# Mutations in an antibody Fv modelled against human RBM12

The starting design is an antibody Fv modelled against strands and loops of human RNA-binding protein 12 (RBM12).

Target sequence: FCVYLKGLPFEAENKHVIDFFKKLDIVEDSIYIAYGPNGKATGEGFVEFRNEADYKAALCRHKQYMGNRFIQVHPITK

Starting design: VH: QVQLVQSGAEVKKPGASVKVSCKASGYTFTSYYMNWVRQAPRQGLEWMGMINPSEGDTYLNQKFKDRVTMTRDTSTSTVYMELSSLRSEDTAVYYCARSYWDTGSYYFDYWGQGTLVTVSS VL: DIVMTQTPLSLSVTPGQPASISCRSSQSLLYTEGETYFYWYLHKPGQPPQLLIYEVSNRFSGVPDRFSGSGSGTDFTLKISRVEAEDVGVYYCMQSIELPYTFGGGTKVEIK

A model of the two together, with the target as the first chain:
């Protein structure tokens, strides 16, 4: 039950991802934030949910805001 | 047809509050964010904030955060903007505007007719 | 906040002549891999604002082809190839990459 994140702020950290998905049962160890060669976040990320209900709720947060930037939430096919 | 119909003009004294309504029709109300944008006399456009009508979440311009409240009533497909502690510089035309969001774009596709709020002593 | 700076403040244009409006943002408006959250609106007298151009260069439905947008990153231009009387109003650029959404200060276009 994994989602792909797009549009993460430059300063995004695991705590911001946790807060964005507050009230959902995320796998905190699964949180991944991509960084480019300059050491800055690329805006991409990944996170896993423990159950299908929270995964579906996570997809509904598509286009909601983390700080001042909107976040795209997409399903992942494994 | 998408329509956004706003409440009528209001005259207020400094320190009062105003609540402007925007009734939506012609689309699925809960599928699109609603924004509030104002224009003071001889000034440009200023974004005040928006509401997600599905969940009621708001995203407010920090300039107004302490004074603006945005709510909605899904049974009437209506959003509300309330501005408190009014000052003379809050005299403006207030617009509601629907967000269109697609991959690569996030713009205001439909606007209400505007509501003039005059704040005078 | 992202500052959007428009020039000129106003234009007085002979009908049938071209017009050009510039907008500069204080930050890049490029989202992650290619989307640019930059727009042009026209505010005609007595009407609410209307969208002209989305994502830098795409004309919104019903917008005449004499309107064209260009630019990238922080520098954007709106051109009107031949100004008509119905084009009178105030033109605003806007960004929606970050909150708060911000508009340029406006460019008033008049017919002389």
């Amino acid at each position: 039950f994994c989602v792909y994140l797009k549009g993460l702020p430059f300063e995004a950290e695991n705590k911001h991802v946790i807060d964005f998905f507050k009230k959902l049962d995320i796998v905190e160890d699964s949180i991944y934030i991509a960084y480019g060669p300059n050491g800055k976040a690329t805006g991409e990320g990944f996170v896993e949910f423990r159950n299908e209900a929270d995964y579906k709720a996570a997809l509904c947060r598509h286009k909601q805001y983390m700080g001042n930037r909107f976040i795209q939430v997409h399903p992942i096919t494994k | 047809q998408v329509q956004l119909v706003q409440s009528g003009a209001e005259v207020k004294k400094p320190g009062a509050s105003v609540k402007v309504s925007c009734k939506a029709s012609g689309y699925t109300f809960t599928s699109y964010y609603m924004n509030w944008v104002r224009q003071a006399p001889r000034q440009g456009l200023e974004w005040m904030g928006m509401i997600n009508p599905s969940e009621g979440d708001t995203y407010l311009n920090q300039k107004f955060k302490d004074r603006v409240t945005m709510t909605r009533d899904t049974s009437t497909s209506t959003v509300y903007m309330e501005l408190s502690s009014l000052r003379s510089e809050d005299t403006a035309v207030y617009y509601c505007a629907r967000s269109y969001w697609d991959t690569g774009s996030y713009y205001f596709d439909y606007w209400g007719q505007g509501t003039l709020v005059t704040v005078s002593s | 906040d992202i500052v959007m700076t428009q020039t000129p403040l106003s234009l007085s244009v002979t009908p049938g002549q071209p017009a050009s409006i510039s907008c500069r943002s204080s930050q890049s408006l490029l989202y992650t891999e290619g989307e640019t959250y930059f727009y042009w609106y026209l505010h005609k007298p007595g009407q609410p604002p209307q969208l002209l151009i989305y994502e830098v260069s795409n004309r919104f439905s019903g917008v005449p082809d004499r309107f064209s947008g260009s630019g990238s990153g922080t520098d954007f231009t709106l051109k009107i190839s031949r100004v008509e009387a119905e084009d009178v109003g105030v033109y605003y650029c806007m960004q929606s990459i970050e909150l708060p959404y911000t508009f340029g200060g406006g460019t008033k276009v008049e017919i002389k």

All structures and binding effects here are computed, not measured. Numbering is sequential along each chain. Antibody residues are marked heavy or light, and unmarked residues belong to the target.

Heavy M50, heavy Y59, light L99 and light Y101 surround target Y65, while light Y31 and light Y37 lie against F70. Light E35 and light E98 form salt bridges with K6 and R69, respectively, and light E33 sits near E44. Each mutant is compared with the parent sequence, the best design up to that point.

## Heavy Y59R; light E33D

The mutant with Y to R at heavy position 59 and E to D at light position 33 is predicted to associate about as readily as the parent sequence, which is kept. The arginine preserves packing against Y65 and adds hydrogen bonds to the Y65 and G67 backbone. The aspartate exchanges a like-charged neighbour, E44, for a salt bridge with K63. Lost hydrogen bonds from light Y31 to K6 and light E98 to N68 may offset these gains.

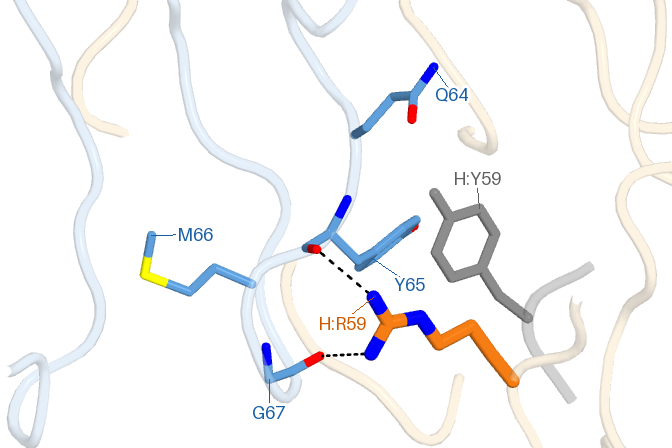
Heavy Y59R beside Q64, Y65, M66 and G67, with the old side chain gray, the new one orange and target residues blue. These views use one predicted model apiece and draw its polar contacts as dashes; only those that persist from model to model count as bonds in the text.

## Heavy Y59R; light T32Y, E33D

If the same pair is introduced with T to Y at light position 32, predicted binding is again little changed, and the parent sequence stays. The threonine only grazes K6, G7, T42 and G43. The mutant cannot be placed reliably, so the tyrosine's contacts are unknown.

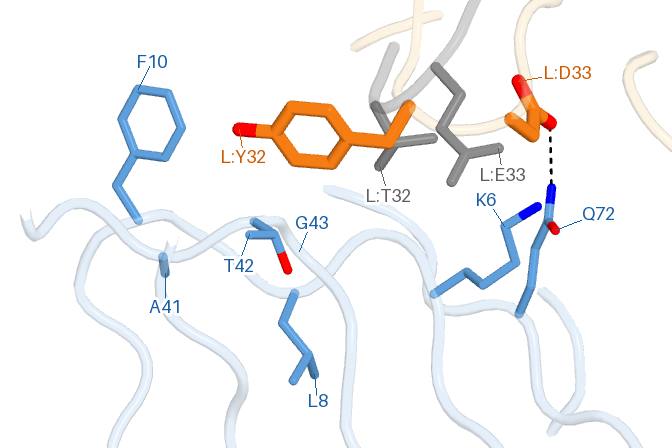
Light T32Y and E33D near target residues including K6, T42 and G43.

## Heavy W101Y; light Y31D, E33Y, E98Q, L99Y

Calculations indicate that W to Y at heavy position 101, combined with light Y to D at 31, E to Y at 33, E to Q at 98 and L to Y at 99, disfavors complex formation. The pose is uncertain, but removing the ring against F70 and the charge paired with R69 plausibly contributes.

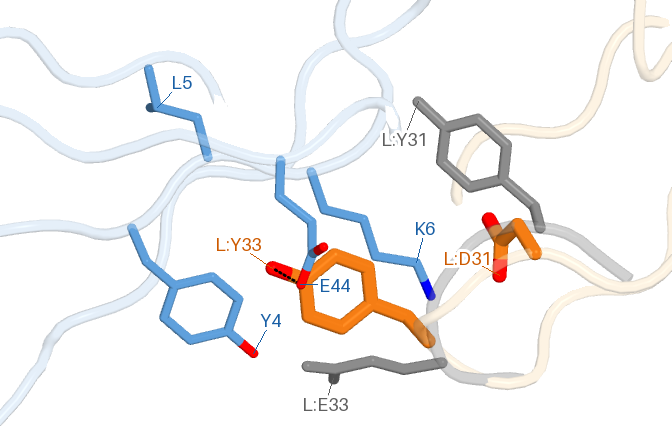
Light Y31D and E33Y near Y4, L5, K6 and E44, with the old binder superposed on the new pose.

## Heavy Y59T, D102E; light Y31W

Given Y to T at heavy position 59, D to E at heavy 102 and Y to W at light 31, the model expects diminished binding. No dependable structure emerges. Threonine offers Y65 less surface, and tryptophan lacks the hydroxyl that light Y31 can offer the target backbone, so either could be responsible.

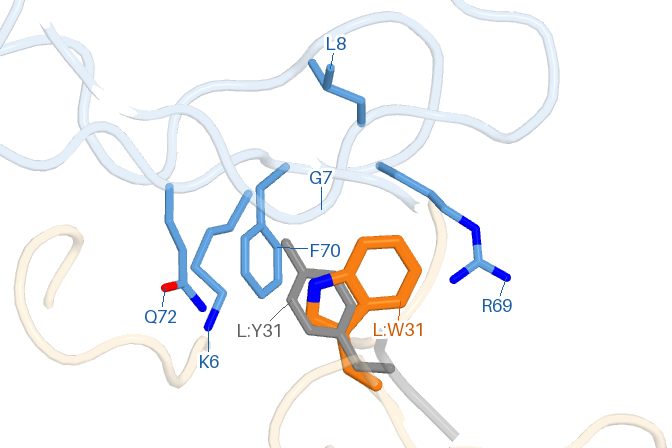
Light Y31W among K6, G7, L8, R69, F70 and Q72.

## Heavy D57E, Y59R, Y100G; light Q27E, E33D

Carrying heavy D to E at position 57, Y to R at 59 and Y to G at 100, plus light Q to E at 27 and E to D at 33, the modelled complex appears more stable. This mutant becomes the parent sequence.

Heavy R59 and light D33 repeat their earlier contacts, light E27 gains a salt bridge with R69, and heavy E57 skims K22 instead of Q64. Heavy G100 makes no lasting contact, but its loop engages differently: heavy W101 moves from K63 to Q64, and heavy Y106 hydrogen-bonds to the K63 backbone. Glycine may let the loop resettle. Since heavy R59 and light D33 are neutral as a pair, the gain probably needs at least one of the other mutations.

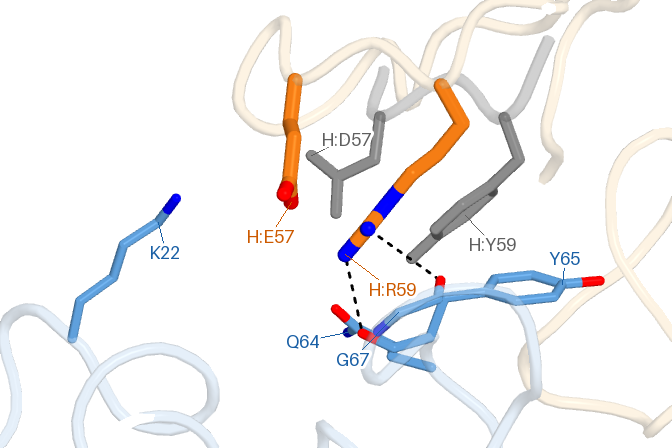
Heavy Y59R and D57E with K22, Q64, Y65 and G67.

## Heavy N52W, G100Y

According to the prediction, the mutant with N to W at heavy position 52 and G to Y at heavy 100 binds worse than the parent sequence. Neither replaced residue contacts the target consistently, and the new pose is unresolved, so crowding by the larger rings is only a possibility.

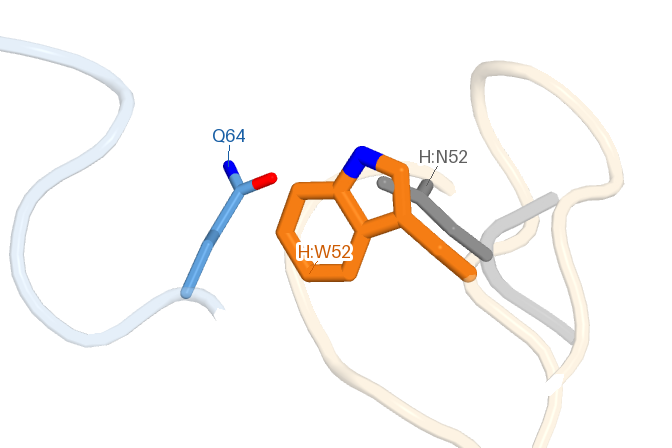
Heavy N52W beside Q64.

## Heavy S99D, G100Y

With S to D at heavy position 99 and G to Y at heavy 100, the Fv is predicted to associate far less readily. Contacts offer no explanation, as neither position holds the target beforehand and the mutant's placement is doubtful. Added charge and bulk may distort heavy CDR3.

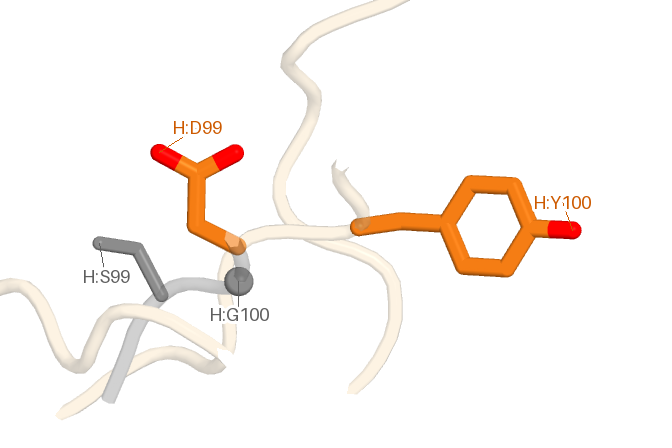
Heavy S99D and G100Y, with no target residue close enough to draw.

## Heavy N52Q

If N to Q at heavy position 52 is introduced alone, the computed result is a large improvement, and the mutation is carried forward. The extra methylene brings the amide just within reach of Q64, while heavy Y33 loses its packing against Y65. These small shifts do not account for so large a gain.

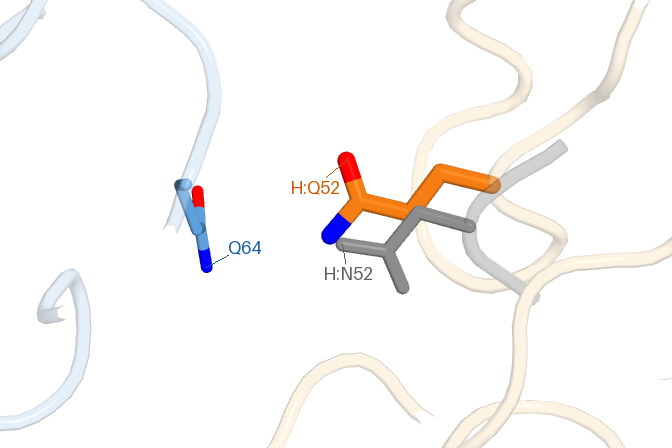
Heavy N52Q beside Q64.

## Heavy Y33W, G100Y

Calculations indicate that Y to W at heavy position 33 with G to Y at heavy 100 strongly disfavors complex formation. Heavy Y33 only brushes Q64 and Y65, and the mutant has no trustworthy pose. Each mutant restoring heavy Y100 fares worse, suggesting a preference for glycine, although none tests that reversal alone.

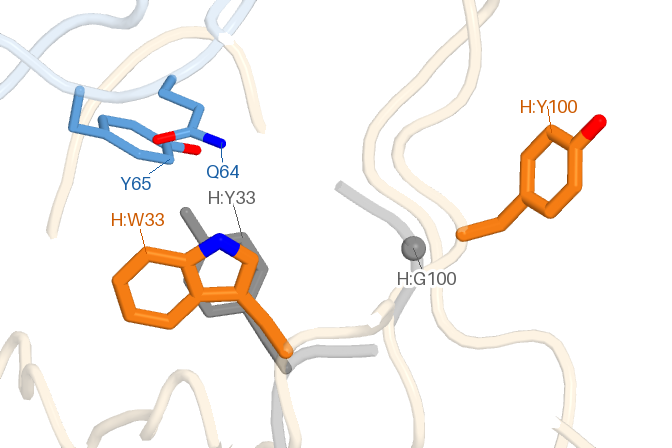
Heavy Y33W and G100Y with Q64 and Y65.

## Heavy S105T

Given S to T at heavy position 105, the model expects essentially unaltered binding, and serine stays. Neither side chain engages the target steadily. Elsewhere, a salt bridge from heavy E55 to K23 and packing of light E98 against N68 may balance the lost bridge from light E27 to R69.

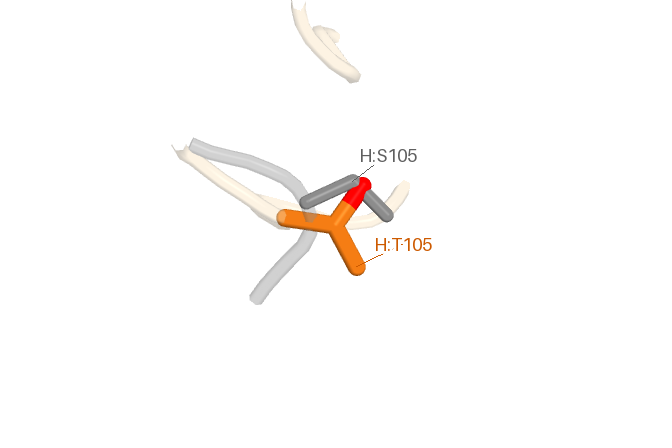
Heavy S105T, with no target residue close enough to draw.

## Heavy T103S

Carrying T to S at heavy position 103, the modelled complex appears about as stable as that of the parent sequence, which is retained. Both residues merely graze K63, so the methyl group seems dispensable. Nearby packing increases, while heavy R59 loses its hydrogen bond to G67.

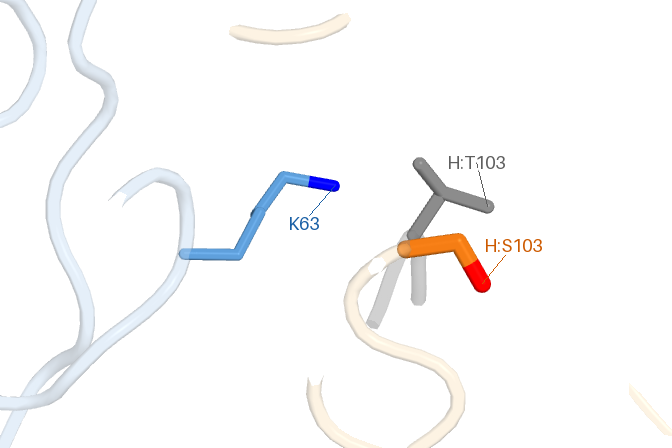
Heavy T103S beside K63.

## Heavy Q52H

According to the prediction, the Q to H mutant at heavy position 52 binds worse. Both residues touch Q64 only lightly, leaving the difference unexplained. A long, flexible amide may fit here better than a ring or the shorter asparagine.

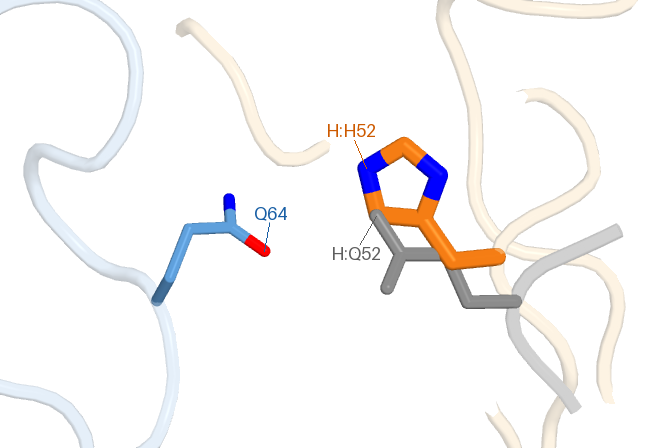
Heavy Q52H beside Q64.

## Heavy Y106F; light Y31A, D33Q

The mutant with Y to F at heavy position 106, Y to A at light 31 and D to Q at light 33 is predicted to associate far less readily. Its pose is unreliable, but the mutations remove, respectively, a hydroxyl suited to bonding the K63 backbone, a ring against F70 and Q72, and a charge paired with K63. Their individual costs cannot be separated.

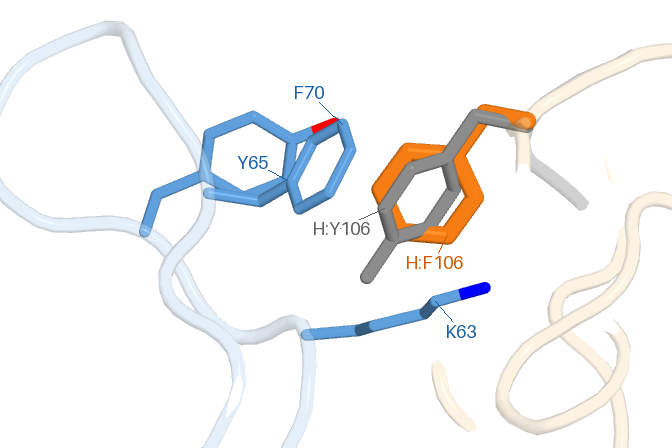
Heavy Y106F with K63, Y65 and F70, the old binder superposed on the new pose.

## Heavy S105E; light E55Y, V56G, F60A

If S to E at heavy position 105 is introduced with light E to Y at 55, V to G at 56 and F to A at 60, predicted binding improves, and all four enter the parent sequence. None of the old residues contacts the target steadily, and of the new ones only light Y55 brushes K63. The heavy G104 backbone gains a hydrogen bond to K63, while R69 loses its salt bridge with light E27 and packing with light E98. The benefit may therefore be indirect, through loop adjustment around K63.

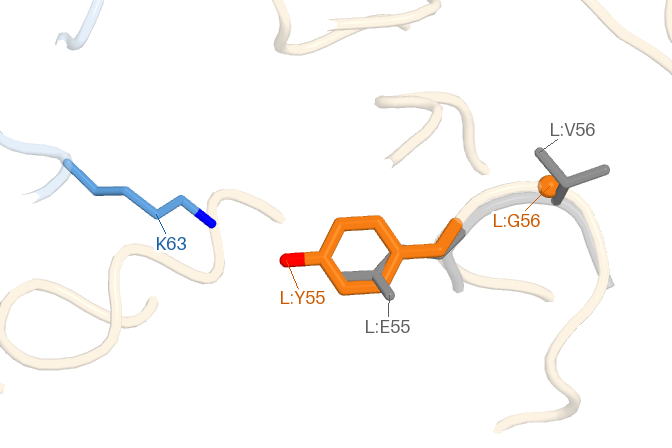
Light E55Y and V56G near K63.

## Heavy G100K; light Y55L

Calculations indicate that G to K at heavy position 100 with Y to L at light 55 disfavors complex formation, so neither is kept. Neither new residue holds the target, and the hydrogen bond from heavy G104 to K63 disappears. Both R69 contacts return, suggesting that they matter less than the arrangement around K63.

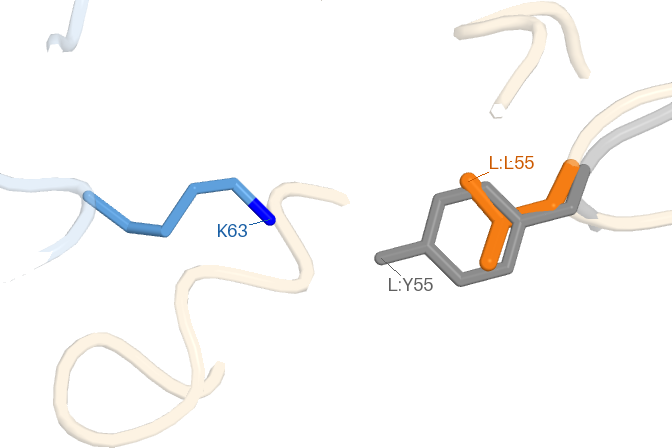
Light Y55L near K63.

## The final design and the target's preferences

The best design carries heavy Q52, E57, R59, G100 and E105 with light E27, D33, Y55, G56 and A60. It is predicted to bind far better than the starting design, with moderate confidence in the interface.

Final design: VH: QVQLVQSGAEVKKPGASVKVSCKASGYTFTSYYMNWVRQAPRQGLEWMGMIQPSEGETRLNQKFKDRVTMTRDTSTSTVYMELSSLRSEDTAVYYCARSGWDTGEYYFDYWGQGTLVTVSS VL: DIVMTQTPLSLSVTPGQPASISCRSSESLLYTDGETYFYWYLHKPGQPPQLLIYYGSNRASGVPDRFSGSGSGTDFTLKISRVEAEDVGVYYCMQSIELPYTFGGGTKVEIK

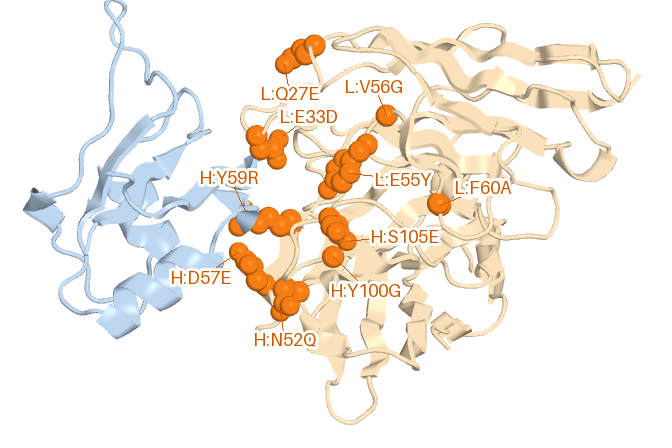
The whole final complex, with the target pale blue, the binder pale orange and side chains that differ from the start as orange spheres.

The predictions favor aromatic and hydrophobic side chains around target Y65 and F70: heavy Y33, heavy M50 and light L99 against the former, light Y31 and light Y37 against the latter, and heavy Y106 against both. Polar partners complete the site. Heavy R59 bonds to the Y65 and G67 backbone, light Y101 to Y65, heavy W101 to Q64, and light T32 to K6 and Q72, while acidic light E98 pairs with R69. K63 forms hydrogen bonds with heavy G104, heavy Y106 and light Y37.

Beyond these contacts, the predictions favor glutamine at heavy 52 and, less directly, glycine at heavy 100. They disfavor histidine at heavy 52 and combinations that replace light Y31 or put bulk back at heavy 100. Extra salt bridges alone are a poor guide, as those gained by light E27 and light D33 are absent from the final model.